Substitutions in an antibody Fv designed against the harmonin PDZ domain

The target was the PDZ domain of bovine harmonin: DVRLLRVKKEGALDLALEGGVDSPIGKVVVSAVYEGGAAERHGGIVKGDEIMAINGKIVTDYTLAEAEAALQKAWNQGDWIDLVV

The starting Fv, numbered sequentially along each chain, was: VH: QVQLVQSGAEVKKPGASVKVSCKASGYTFTNHFMHWVRQAPGQGLEWMGTILPRNGGTNYAQKFQGRVSMTRDTSTSTVYMELSSLRYEDTAVYYCARGISSGNFGVFPYRSRALEYWGQGTLVTVSS VL: QSVLTQPASVSGSPGQSITISCTGTSSDGGYIYYVSWYQQHPGKAPKLMIYEDKPASSGVSSRFSGSKSGNTASLTISGLQAEDEADYYCFSLISRTNLVFGGGTKLTVL

Structure prediction before any mutation:
Amino acid sequence: DVRLLRVKKEGALDLALEGGVDSPIGKVVVSAVYEGGAAERHGGIVKGDEIMAINGKIVTDYTLAEAEAALQKAWNQGDWIDLVV
Amino acid sequence: QVQLVQSGAEVKKPGASVKVSCKASGYTFTNHFMHWVRQAPGQGLEWMGTILPRNGGTNYAQKFQGRVSMTRDTSTSTVYMELSSLRYEDTAVYYCARGISSGNFGVFPYRSRALEYWGQGTLVTVSS
Amino acid sequence: QSVLTQPASVSGSPGQSITISCTGTSSDGGYIYYVSWYQQHPGKAPKLMIYEDKPASSGVSSRFSGSKSGNTASLTISGLQAEDEADYYCFSLISRTNLVFGGGTKLTVL
């Protein structure tokens, strides 16, 4: 189930990821959504969701480190981020 | 300059509890996970858990679940670790350690996985 | 035994290079992520030396480097010096969200 989510930049994102193309999982997935962060307040992202795109950039072939760098870069820009999960 | 100053050594009897403090200075207290790590005499390092001071959220190693409690006081920039039902094998030096700097973005709580700054350690001795 | 396996000891002579390994085990092991390395001299708190594949920013010599291949991370110390004699620990996020230290490696400089 593919969803487009817009997460407002308000405090910390506090979203944990695992996986990546260089791992046995082979894809970037949400490993935790921490209490008190912007991801939790949005409510539309949950543990197990695959991150498919970040601000329109497809990340399905990314290592975990590349996906985290892309997410950090997106979070440093603008008032929100768009995630396809 | 980042400093983590811990409370002094403690001697406790089996079955008691101990609460160790770690006062932080030189950085934005609420933006970094604070971890607790212990080291029994002659043994290696053992991660116990972590707390994010912004909201008090915690994650404990399974071994300590049910016996450890981590709290913080943002007005004094202090983190506390309390270990209950003490046993002889809990004799150890207990360290607080701050996660690596994330700046203002706070995207990934586990970016604090690298333990960049360490307190001086607090010896807790459990003895009859 | 830790889910991160390190050799108990390694040794080298001044000027040589040495490598310390850190391998995730399959019994409870998931994949290791974001390995960091700590140096500890007797009686002192540990010091972060390597975060992933590069030295921590402050006070760490470029003689220290890290790498990861498959489920094994490696710490390499080139140009070995007497001050490098210490205990070394790897620390990693393991799949399913456990943070764990390896068992430690005693480095002796002969």

All structures and binding outcomes here were predicted by computer, and none was measured.

Round 1 introduced VH Pro109Ser/Tyr110Pro in CDR-H3 and VL Thr97Glu in CDR-L3. The original residues had no assignable contacts, since the starting Fv could not be placed reliably on the target. The variant ranked higher and became the current lead. VH Ser109 hydrogen-bonded to Glu68 on the target's helix, VH Pro110 grazed target Leu17 and Leu64, and VL Glu97 brushed target Ser31 and Ala32. The new hydrogen bond may have helped seat the loop, although the substitutions were not separated.

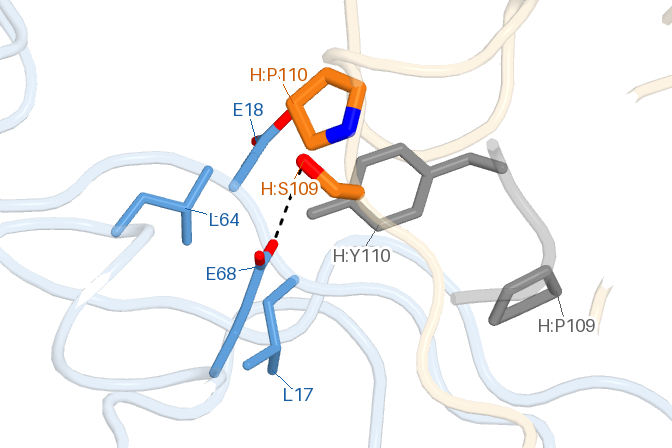
VH Pro109Ser/Tyr110Pro near target Leu17 and Glu68, with the old binder laid onto the new pose, old side chains gray, new ones orange and target residues blue. These views use one predicted model apiece and draw its polar contacts as dashes; a bond that most other predictions lack is treated as absent in the text.

Round 2 tried VH Phe108Leu/Arg111Leu and VL Tyr31Met. VH Phe108 made backbone hydrogen bonds with target strand residues Leu15 and Leu17 and rested against Ala16 and Tyr34. VH Arg111 skimmed target Ala65, and VL Tyr31 lay on target Ser23 and Pro24. Predicted affinity was lower, and no dependable pose emerged. Flexible aliphatic chains may have been poor replacements for the flat aromatic rings.

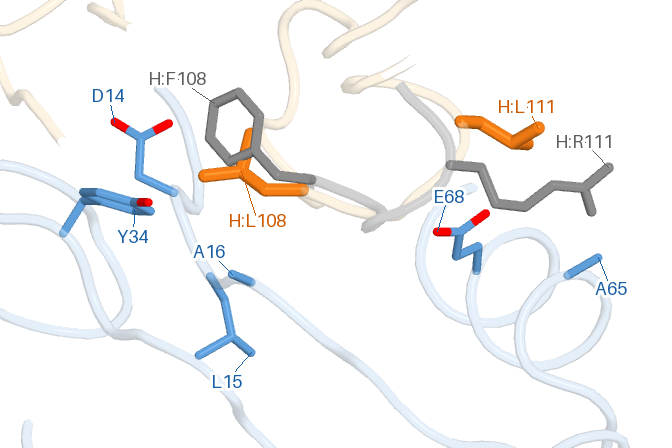
VH Phe108Leu/Arg111Leu beside target Ala16, Tyr34 and Ala65.

Round 3 combined VH Phe108Gly with VL Tyr31Arg/Glu97Lys, changing the same aromatic residues and the glutamate near target Ser31 and Ala32. It ranked far lower, with its placement uncertain. Glycine can still form backbone hydrogen bonds, but it offers no packing surface and may have loosened the loop.

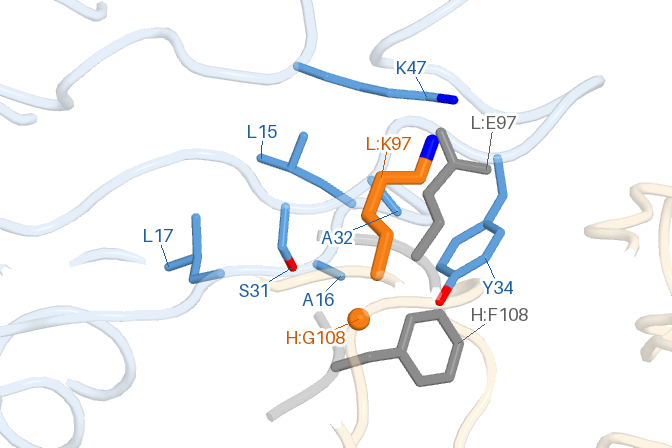
VH Phe108Gly and VL Glu97Lys laid onto the earlier pose, near target Ala16, Ser31 and Tyr34.

Round 4 made VH Phe33Trp/Arg54Lys/Pro110Ile. Phe33 in CDR-H1 contacted target Tyr34, Arg54 in CDR-H2 contacted target Ala12, and Pro110 lightly touched target Leu17 and Leu64. These substitutions were predicted to weaken binding greatly and left no clear pose. A larger ring or the loss of proline's rigidity could have been responsible.

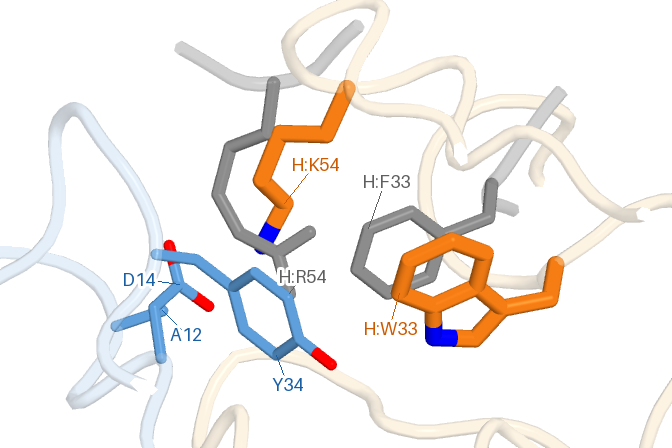
VH Phe33Trp/Arg54Lys with target Ala12, Asp14 and Tyr34.

Round 5 paired VH Gly106Val/Pro110Asn with VL Arg96Leu. VH Gly106 hydrogen-bonded to the backbone of target Asp14 and Leu15. VH Pro110 kept its light contacts, and VL Arg96 only brushed target Glu18, Ser31 and Lys47. The combination was expected to hurt, and its position on the target was unresolved. Branched valine may have fitted poorly where the backbones approached so closely.

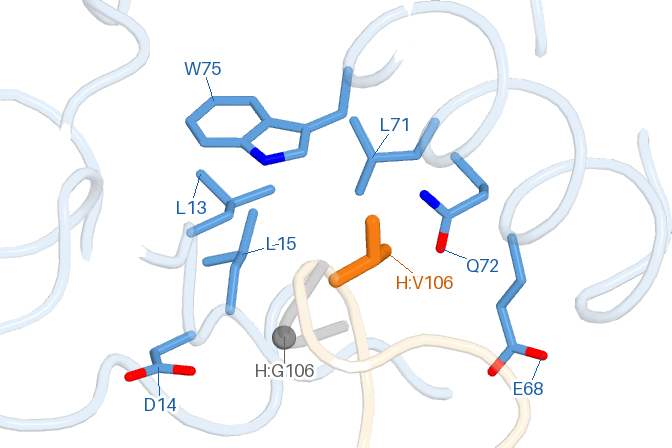
VH Gly106Val among target Leu13, Asp14, Leu15 and Trp75.

Round 6 tested VL Arg96Ile alone, replacing the arginine that hovered near target Glu18, Ser31 and Lys47. This was predicted to strengthen binding, and it became the current lead. VL Ile96 settled against target Glu18 and Ser31, and VL Leu93 also reached Glu18, though VH Val107 lost target Leu13. Arginine had formed no salt bridge, so a compact branched side chain probably made better use of this strand surface.

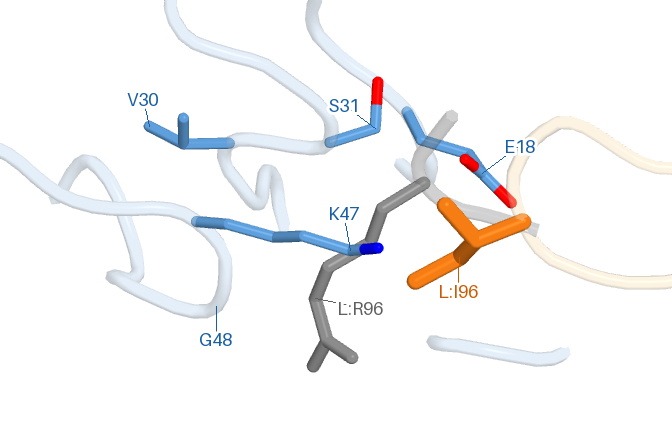
VL Arg96Ile beside target Glu18, Ser31 and Lys47.

Round 7 introduced VH Arg54Tyr/Gly106Ile/Ser109Lys. Arg54 now formed a salt bridge with target Asp14, Gly106 paired with the target backbone, and Ser109 bonded to target Glu68. Predicted affinity fell sharply, and the complex could not be modelled reliably. Removing the charge pair and enlarging the small residues were both plausible causes.

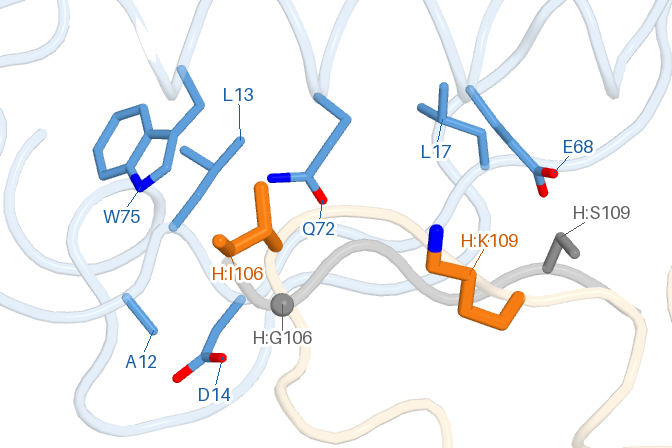
VH Gly106Ile/Ser109Lys near target Asp14, Leu17 and Glu68.

Round 8 tried VH Asn55Ser/Val107Ile and VL Ile94Pro. VH Asn55 hydrogen-bonded to the backbone of target Glu35, VH Val107 lay against target Leu17 and Leu71, and VL Ile94 had no lasting contact. The ranking was essentially unchanged, so the current lead was kept. VH Ser55 lost the hydrogen bond, while VH Ile107 contacted target Leu71 and Gln72. Gains and losses may have cancelled.

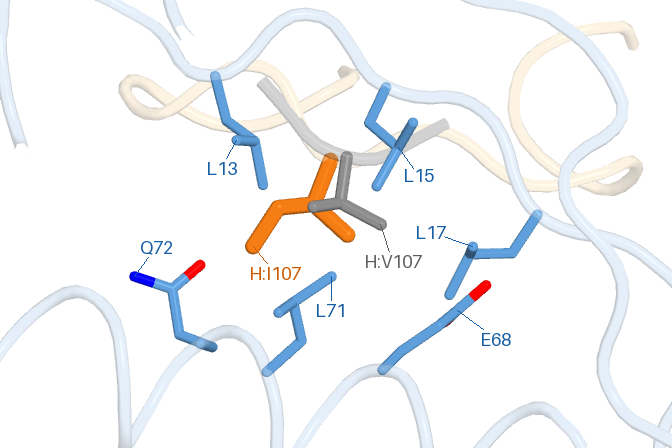
VH Val107Ile with target Leu17, Leu71 and Gln72.

Round 9 combined VH Phe105Leu/Gly106Lys with VL Tyr33Asp. VH Phe105 bonded to the backbone of target Leu13 and covered helix residues Leu71, Gln72 and Trp75. VH Gly106 continued the backbone pairing, and VL Tyr33 grazed target Glu18. The variant ranked much lower and had no trustworthy pose. Lost aromatic packing, crowding at VH 106 and repulsion from target Glu18 could each have contributed.

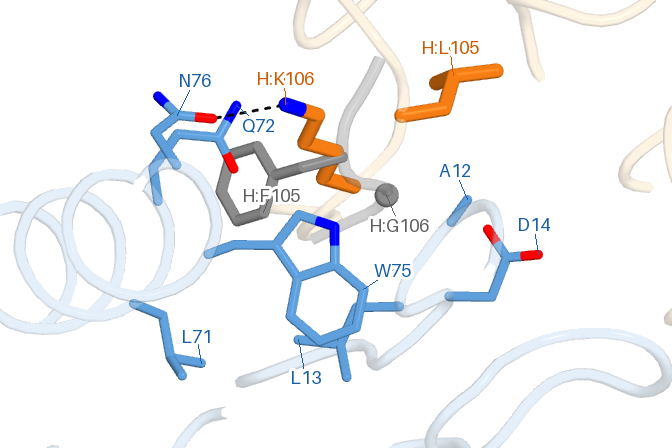
VH Phe105Leu/Gly106Lys near target Leu13, Asp14, Gln72 and Trp75.

Round 10 made only VH Gly103Ser, at a CDR-H3 residue with no persistent target contact. It was expected to reduce affinity. Serine made no contact either, so the contacts offered no explanation; the loop may need glycine's conformational freedom here.

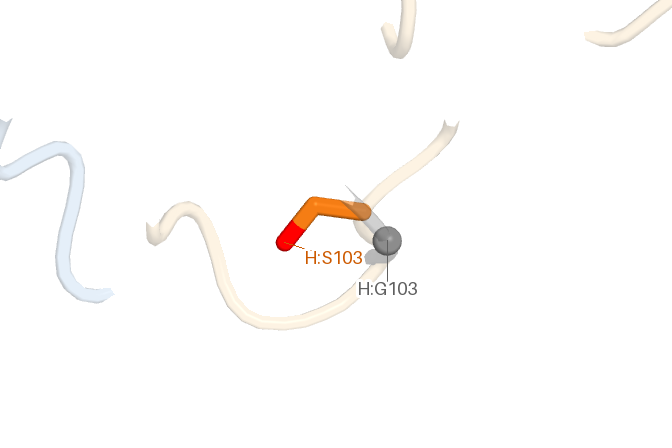
VH Gly103Ser, with no target residue near enough to draw.

Round 11 isolated VH Ser109Ile, at the serine bonded to target Glu68. Predicted affinity was far lower, with no settled pose. Isoleucine lacks the hydroxyl and puts hydrophobic bulk beside a carboxylate. Together with the earlier proline and lysine variants, this suggested a need for a small hydrogen-bond donor.

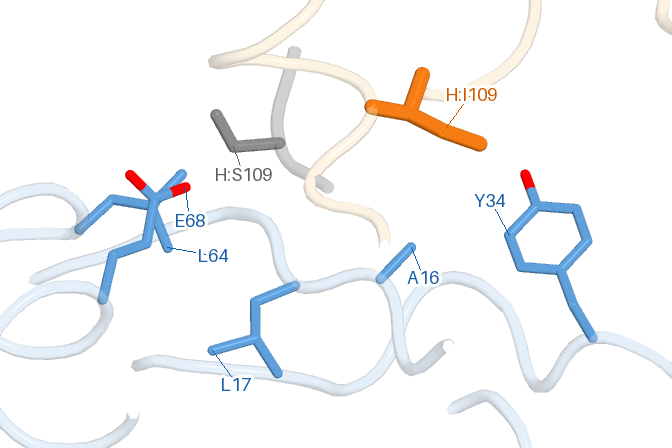
VH Ser109Ile beside target Leu17, Leu64 and Glu68.

Round 12 introduced VH Asn104Pro/Val107Ile/Phe108Tyr. Asn104 skimmed target Ala12, Val107 contacted target Leu17 and Leu71, and Phe108 lay along the target strand against Ala16 and Tyr34. The set was expected to enhance affinity and was carried forward. VH Tyr108 kept those interactions and added a hydrogen bond to target Asp14, while VH Ile107 met target Leu13, Leu71 and Gln72. VH Pro104 still only skimmed Ala12 but may have stiffened the loop. The tyrosine hydroxyl was a plausible contributor, though it was not tested alone.

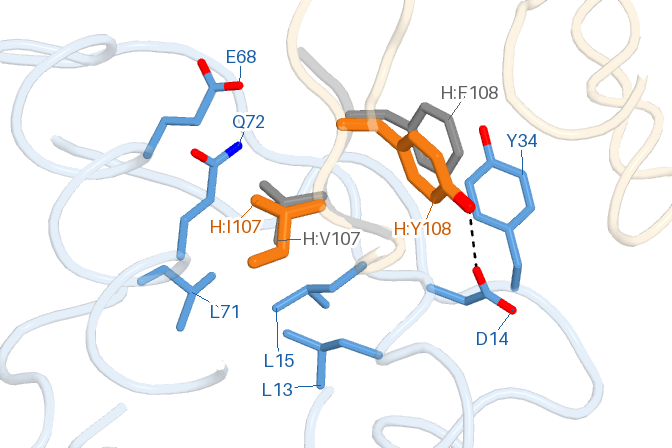
VH Val107Ile/Phe108Tyr with target Leu13, Asp14, Tyr34 and Leu71.

Round 13 tried VH Asn55Ser/Leu115Met and VL Gly29Val. VH Asn55 now rested on target Tyr34, and the others made no regular contact. This variant ranked higher and replaced the current lead. VH Ser55 merely brushed target Tyr34 and Glu35, and the other new residues stayed off the target. Elsewhere, VH Arg113 gained a hydrogen bond to target Tyr34 and VL Tyr31 reached target Ile25, while VH Pro110 lost target Leu64. The benefit was probably indirect.

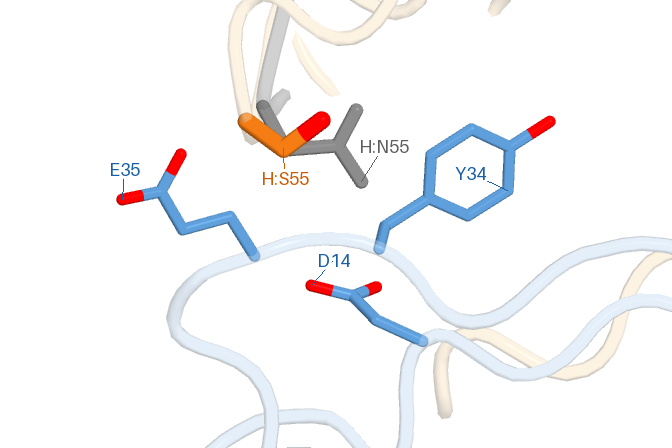
VH Asn55Ser near target Tyr34 and Glu35.

Round 14 made VH Gly57Ser/Ile100Gly and VL Gly30Arg. Only VH Gly57 touched the target, lightly, at Tyr34. The substitutions were predicted to weaken binding. VH Ser57 pressed against that tyrosine, but VL Ile96 lost target Ile25. Each substitution added or removed a glycine, so altered loop shapes may have mattered more than contacts.

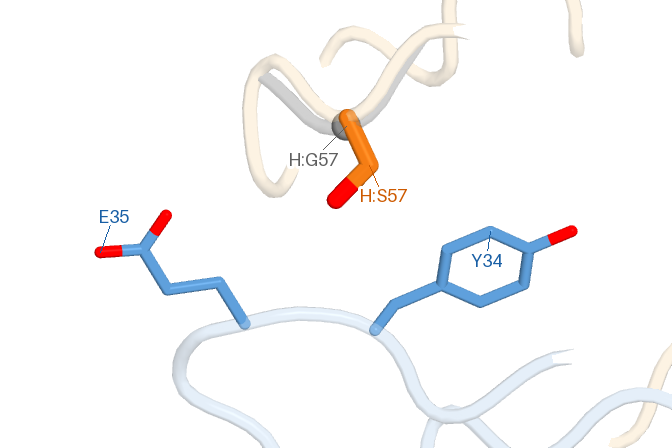
VH Gly57Ser beside target Tyr34 and Glu35.

Round 15 introduced VH Leu52Ser/Gly106Ser/Tyr108Gln. Leu52 and Tyr108 both lay against target Tyr34, Tyr108 also bonded to target Asp14, and Gly106 paired with the target backbone. These changes were expected to hurt badly, and no reliable pose remained. They probably stripped hydrophobic cover from target Tyr34 while again disturbing the glycine site.

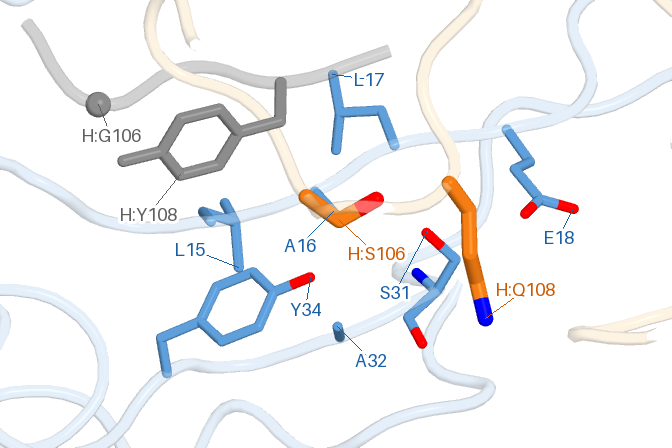
VH Gly106Ser/Tyr108Gln laid onto the earlier pose, near target Leu15, Ala16 and Tyr34.

Round 16 combined VH Phe105Ile/Tyr108Phe with VL Ile96Val. VH Phe105 covered target Gln72, Trp75 and Asn76, VH Tyr108 bonded to target Asp14, and VL Ile96 spanned target Glu18, Ile25 and Ser31. The variant ranked lower. Backbone pairing survived, but VH Ile105 missed Asn76, VH Phe108 lacked the bond to Asp14, and VL Val96 kept only Glu18. Each smaller side chain gave up an interaction, and the losses probably added up.

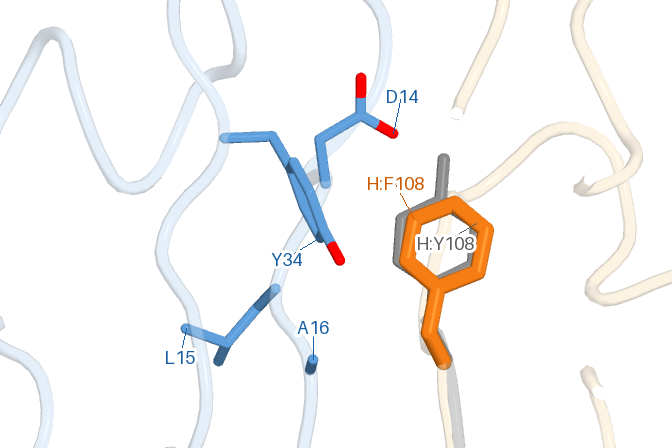
VH Tyr108Phe with target Asp14, Ala16 and Tyr34.

Round 17 tested VH Gly106His alone, at the glycine paired with target Asp14 and Leu15. Predicted affinity dropped steeply. Histidine retained the backbone hydrogen bonds and contacted target Ala12 and Asp14, while VH Arg54 lost Ala12. The contacts hardly explained so large a penalty. Since every variant replacing this glycine ranked lower, a side chain here probably strained or crowded the loop.

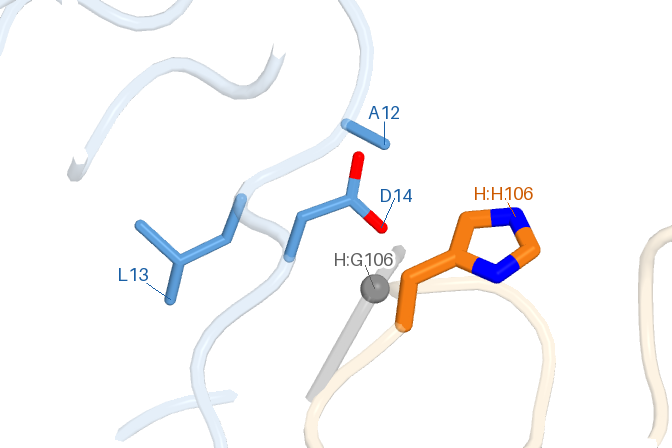
VH Gly106His beside target Ala12, Leu13 and Asp14.

The best design came from round 13, ranked far above the start and had a confidently predicted interface. It carried VH Asn55Ser/Asn104Pro/Val107Ile/Phe108Tyr/Pro109Ser/Tyr110Pro/Leu115Met and VL Gly29Val/Arg96Ile/Thr97Glu.

Its sequence was: VH: QVQLVQSGAEVKKPGASVKVSCKASGYTFTNHFMHWVRQAPGQGLEWMGTILPRSGGTNYAQKFQGRVSMTRDTSTSTVYMELSSLRYEDTAVYYCARGISSGPFGIYSPRSRAMEYWGQGTLVTVSS VL: QSVLTQPASVSGSPGQSITISCTGTSSDVGYIYYVSWYQQHPGKAPKLMIYEDKPASSGVSSRFSGSKSGNTASLTISGLQAEDEADYYCFSLISIENLVFGGGTKLTVL

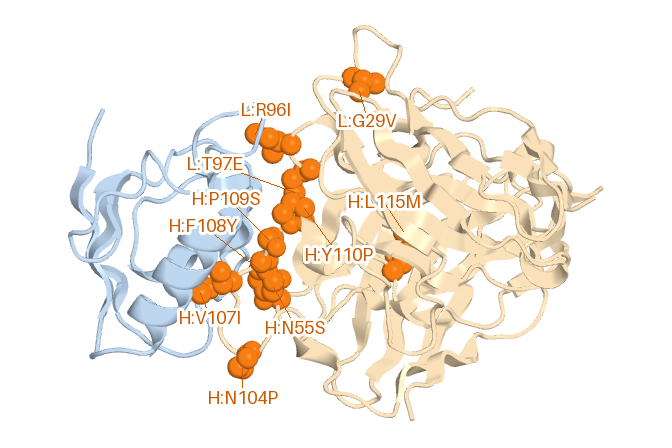
The final complex, with the target pale blue, the binder pale orange and side chains that differ from the start as orange spheres.

The predictions favored a CDR-H3 that paired its backbone with target Leu13, Asp14, Leu15 and Leu17. The clearest preferences, shown by single substitutions, were glycine at VH 103 and 106, serine at VH 109 facing target Glu68, and isoleucine over arginine at VL 96 against target Glu18 and Ser31. Combined substitutions suggested phenylalanine at VH 105 and a branched aliphatic residue at VH 107 against the target helix, tyrosine at VH 108 reaching target Asp14 and Tyr34, and proline at VH 110. The best model also kept VH Arg54 paired with target Asp14, VH Phe33 and Leu52 around target Tyr34, and VL Tyr31 and Tyr33 on the target loop from Gly19 to Ile25. The changes to avoid, by these predictions, were a side chain at VH 106, bulk at VH 109 and the loss of aromatic rings at VH 105 and 108.